# Editing an antibody Fv against a Clostridium perfringens helix-turn-helix protein

The target is a helix-turn-helix domain-containing protein from Clostridium perfringens: MRYESEEFKMEQDIVAELRRLRKINKIRMDELASYIGITKSAISQFESYKINLKEEHLQKYREYVTNNKNI

The starting Fv, with heavy (HC) and light (LC) chains each numbered sequentially: VH: QVQLVQSGAEVKKPGASVKVSCKAFGYTSDFYLEHWVRQAPGQGLEWVGWIISVLLLLRYAQKFQGRVTMTRDTSISTAYMELSRLRSDDTAVYYCARGPVFGSPEEYSWGQGTMVTVSS VL: DIQMTQSPSSVSASVGDRVTIACQASQYIKKFLNWYQQRPGKAPQLLIYKASNLQSGVPSRFSGSGSGTDFTLTINSLQPEDFATYYCQQDKGNTWTFGGGTKLEIK

All structures and binding outcomes here are computed, and would need experiments to confirm them.

## Round 1

With HC L55F and HC V101L, the predicted hold on the target loosens sharply. In the starting design, HC L55 in CDR-H2 lies against target L18 and R62, and HC V101 in CDR-H3 against target I14. Both edits add bulk, but the variant cannot be placed reliably, so the cause is unclear.

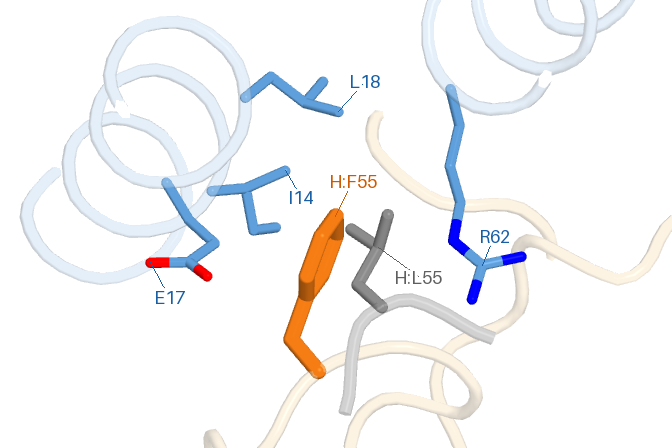
HC L55F, with the old side chain gray, the new one orange, and target I14, E17, L18 and R62 blue. Here and below, any dashes link polar atoms that lie close in one sampled model; the text goes by what most predictions agree on, which may be fewer bonds.

## Round 2

HC L55F with HC P105E is predicted to bind far more weakly than the current lead, still the starting design. HC P105 only grazes target R2, though a proline could help shape CDR-H3. No dependable pose emerges, and neither edit can be singled out.

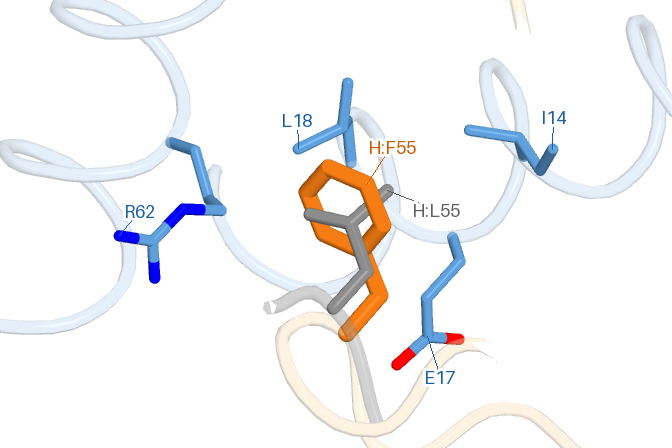
HC L55F beside target I14, E17, L18 and R62.

## Round 3

Setting HC G103T and HC E106K against the current lead, the computed advantage stays with the lead. HC G103 brushes target M1, R2 and E11, whereas the threonine makes no lasting contact, nor does either residue at HC 106. Nearby, HC F102 and HC E107 lose hydrogen bonds to the target backbone at R2 and M1, suggesting that CDR-H3 is disturbed.

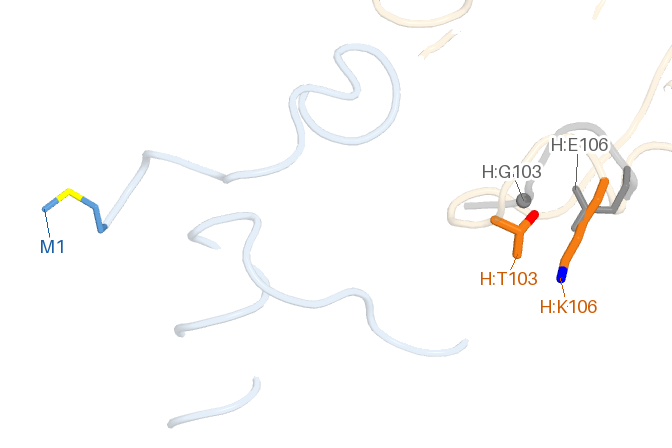
HC G103T and HC E106K with target M1.

## Round 4

With HC L57F and LC K92I, the modelled grip tightens, and this variant becomes the current lead. In CDR-H2, HC F57 keeps the leucine's contacts with target I14 and E17 and adds D13, plausibly because a ring covers more of the helix. In CDR-L3, LC I92 simply rests on target E7, giving up the lysine's salt bridge there and hydrogen bonds to target E7 and K9.

The pose also shifts: HC D30 forms a salt bridge with target R62, and the HC F31 backbone hydrogen-bonds to target Q59. Either edit could drive the gain.

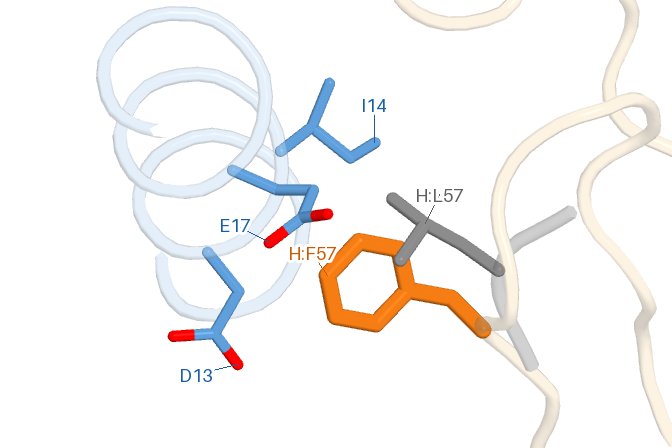
HC L57F beside target D13, I14 and E17.

## Round 5

The HC F31Q, HC V54Y variant is expected to bind much more weakly than the current lead. HC F31 in CDR-H1 spans target L58, Q59 and R62, and HC V54 meets that same arginine. Losing the ring or crowding the arginine could hurt, but no trustworthy pose settles it.

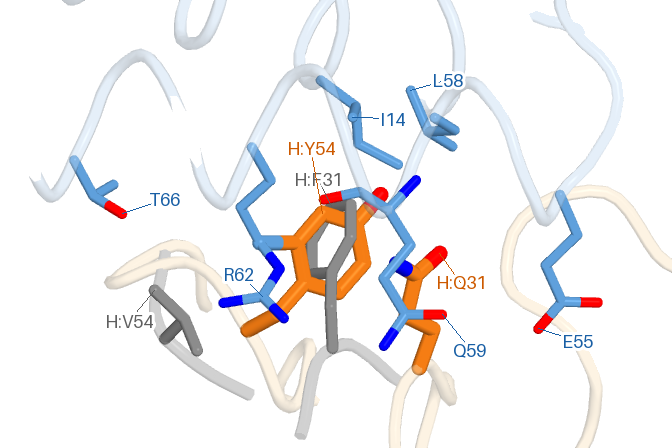
HC F31Q and HC V54Y with target L58, Q59 and R62.

## Round 6

For HC F31V with HC P100I, the prediction strongly favors the current lead. Of the ring's contacts, valine retains only target L58, while HC 100 touches target E55 before and after. Reduced coverage of this helix is the likelier cost, although replacing the proline may matter too.

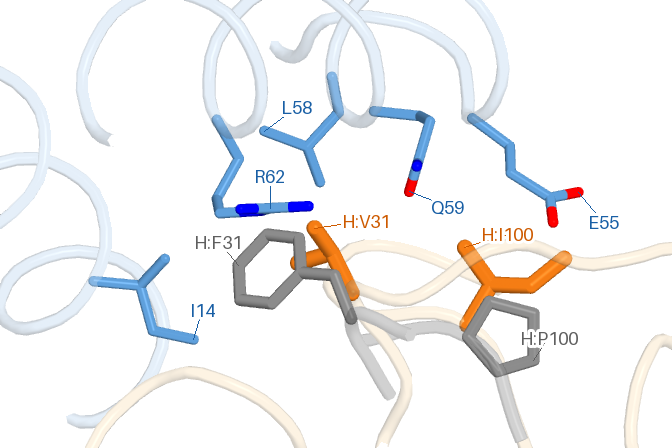
HC F31V and HC P100I with target E55, L58, Q59 and R62.

## Round 7

With HC F31I and LC F32I, the computed hold loosens. HC I31 reaches target L58 and Q59 but misses R62, and the hydrogen bond to Q59 goes. LC I32 in CDR-L1 still touches target E7. Again, a smaller side chain seems a poor substitute for the HC F31 ring.

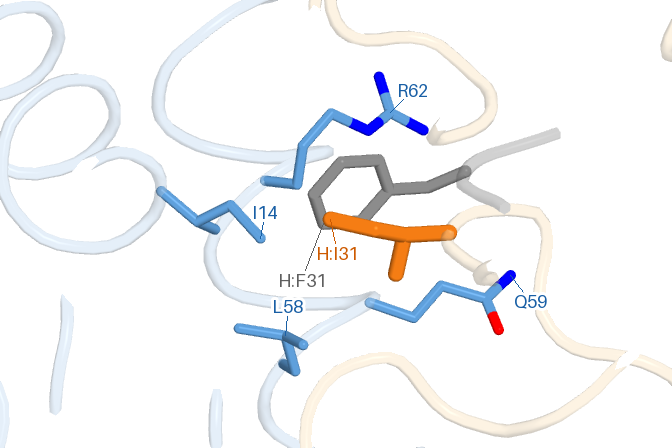
HC F31I beside target I14, L58, Q59 and R62.

## Round 8

HC D30I with HC L33I gives far weaker predicted binding than the current lead. Isoleucine cannot reproduce the salt bridge from HC D30 to target R62, and at HC 33 it reshapes a side chain lying on target M10. The missing charge is a reasonable suspect, but the new pose is uncertain.

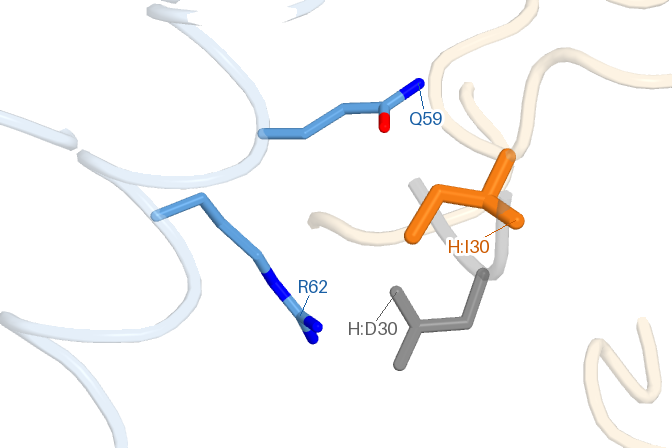
HC D30I beside target Q59 and R62.

## Round 9

Comparing HC L55F plus HC F57L with the current lead, the modelled advantage goes to the lead by a wide margin. HC F55 adds target I14 and R62 to the leucine's E17 and L18, while the reverted HC L57 loses target E17. HC S29 and HC F31 both lose hydrogen bonds to target Q59. These losses may outweigh the extra packing.

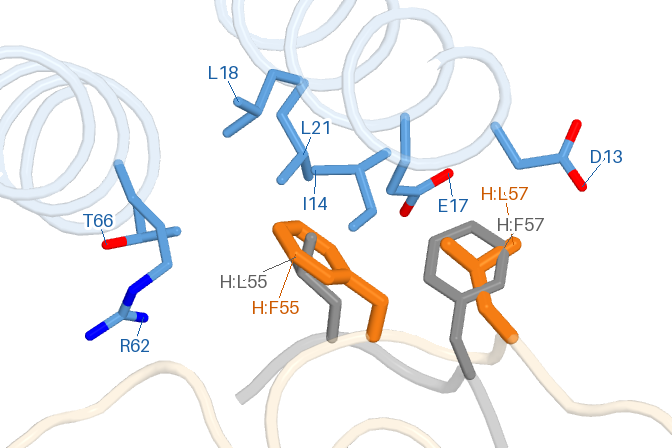
HC L55F and HC F57L with target D13, I14, E17, L18 and R62.

## Round 10

With HC S29Y and HC I52M, the predicted grip slackens greatly. The tyrosine lies on target E55 and E56, abandoning the serine's hydrogen bond to target Q59, and HC F31 loses its bond there too. HC 52 contacts target I14 either way, so I suspect the bulky tyrosine unsettles CDR-H1.

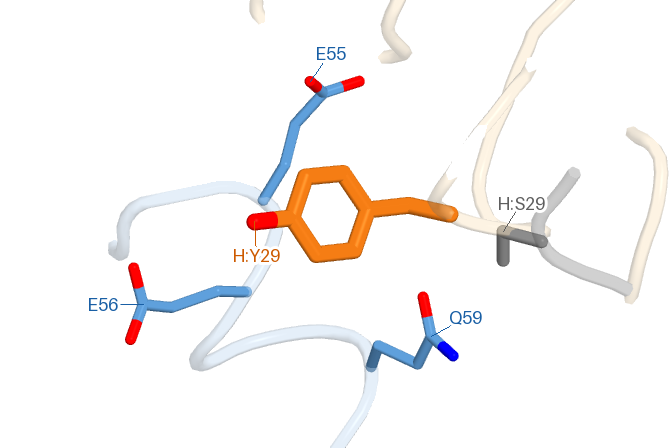
HC S29Y beside target E55, E56 and Q59.

## Round 11

The HC L33V, LC N94A variant is computed to bind much more weakly than the current lead. Both original residues touch target M10. The shorter valine has no stable contact, and the alanine meets target K9 instead. Uncovering the hydrophobic methionine probably contributes.

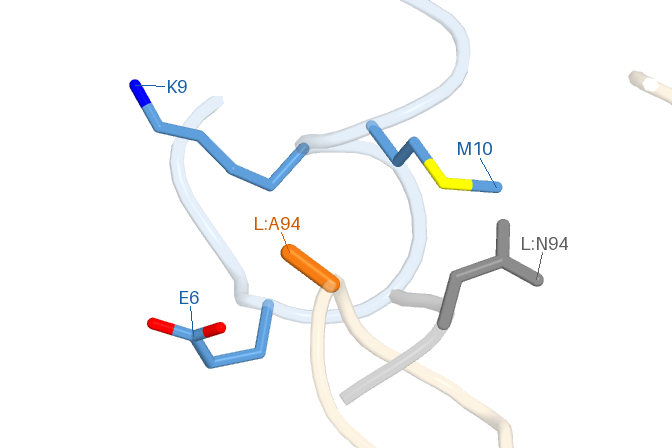
LC N94A with target E6, K9 and M10, the old binder superposed on the new pose.

## Round 12

For HC L55R with LC K30T, the current lead keeps a large predicted advantage. HC L55 sits on target E17 and L18, where arginine might suit the glutamate but hardly the leucine. Threonine cannot keep the salt bridge from LC K30 to target E7. Without a reliable pose, both explanations are tentative.

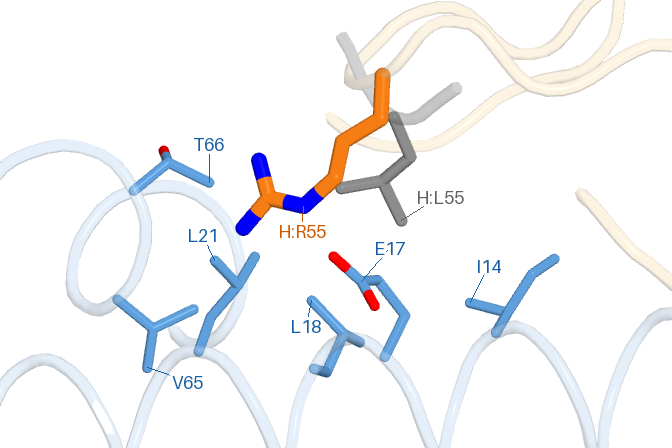
HC L55R with target I14, E17, L18 and L21, the variant superposed on the earlier pose.

## Round 13

With HC L33W and LC F32Y, the modelled hold loosens severely. Tryptophan adds considerable bulk where HC L33 meets target M10, and tyrosine adds a hydroxyl to the ring on target E7. Crowding is conceivable, but the complex is too uncertain to show it.

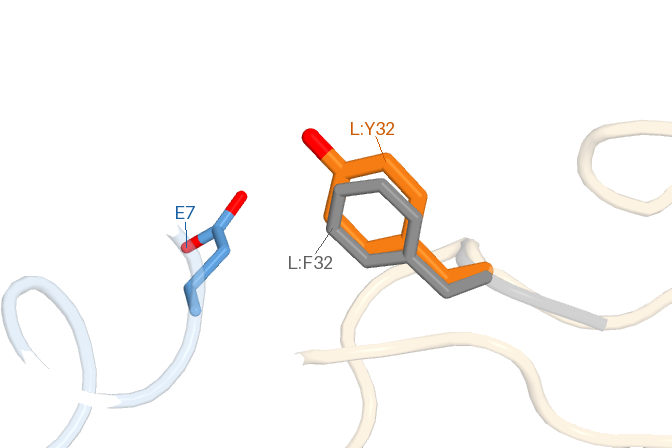
LC F32Y with target E7, the variant superposed on the earlier pose.

## Round 14

HC S29N with LC K30W is expected to bind far more weakly than the current lead. Asparagine lengthens a side chain that hydrogen-bonds to target Q59, and tryptophan removes the charge paired with target E7. No convincing pose results, though losing that salt bridge would echo round 12.

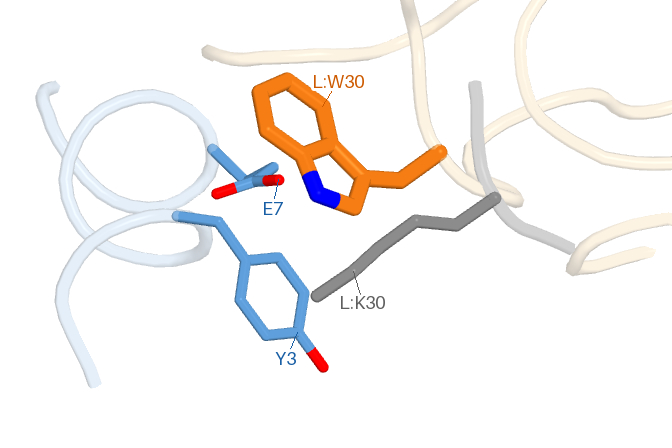
LC K30W beside target Y3 and E7.

## Round 15

Weighing HC W50E and HC P100N against the current lead, the prediction heavily favors the lead. HC W50 rests on target M10, and HC P100 on target E55. A carboxylate is presumably a poor replacement for an indole beside methionine, although the variant's placement is unresolved.

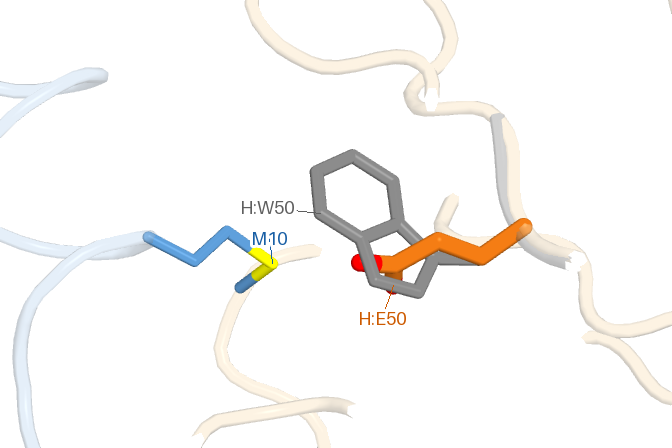
HC W50E with target M10, the variant superposed on the earlier pose.

## Round 16

With HC L55F and HC Y108I, the predicted hold tightens, making this the current lead. HC F55 keeps target E17 and L18 and adds I14 and L21, extending along the helix's hydrophobic face. HC F31 gains target L18 but loses its hydrogen bond to target Q59, and HC F102 gains target Y3.

The earlier HC L55F variants all had leucine at HC 57, so the ring may need HC F57 beside it. Their partner edits differed too, however, and HC Y108I could help indirectly, though neither residue there steadily touches the target.

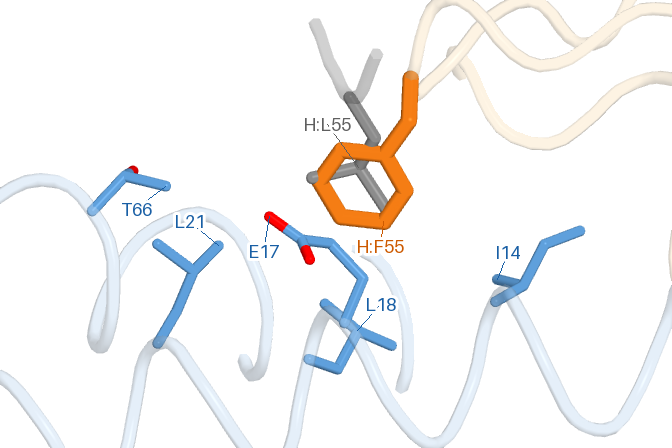
HC L55F beside target I14, E17, L18 and L21.

## What this target wants

The best design comes from round 16 and carries HC L55F, HC L57F, HC Y108I and LC K92I. It is predicted to bind far better than the start, with a confidently modelled interface.

Its sequence: VH: QVQLVQSGAEVKKPGASVKVSCKAFGYTSDFYLEHWVRQAPGQGLEWVGWIISVFLFLRYAQKFQGRVTMTRDTSISTAYMELSRLRSDDTAVYYCARGPVFGSPEEISWGQGTMVTVSS VL: DIQMTQSPSSVSASVGDRVTIACQASQYIKKFLNWYQQRPGKAPQLLIYKASNLQSGVPSRFSGSGSGTDFTLTINSLQPEDFATYYCQQDIGNTWTFGGGTKLEIK

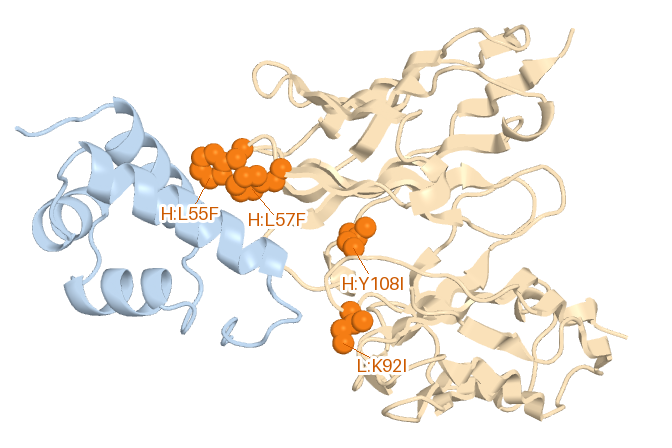
The final complex, with the target pale blue, the binder pale orange and side chains changed from the start as orange spheres.

The predictions favor aromatic coverage of the target's helices. HC F55 and HC F57 together cover target D13, I14, E17, L18 and L21, while HC F31 and HC F102 each bridge target I14 and L58. Target M10 sits among hydrophobic partners: HC W50, HC I52 and HC V101.

Around that core, they favor complementary charges, HC D30 for target R62 and LC K30 for target E7, and small polar residues, with HC S29 and LC N94 hydrogen-bonding to target E55 and E11 respectively.

Because the edits came in pairs, individual preferences remain inferences. Still, the predictions argue against shrinking HC F31, enlarging HC S29, replacing HC L33, putting charge at HC 50 or HC 55, or removing either of those salt bridges.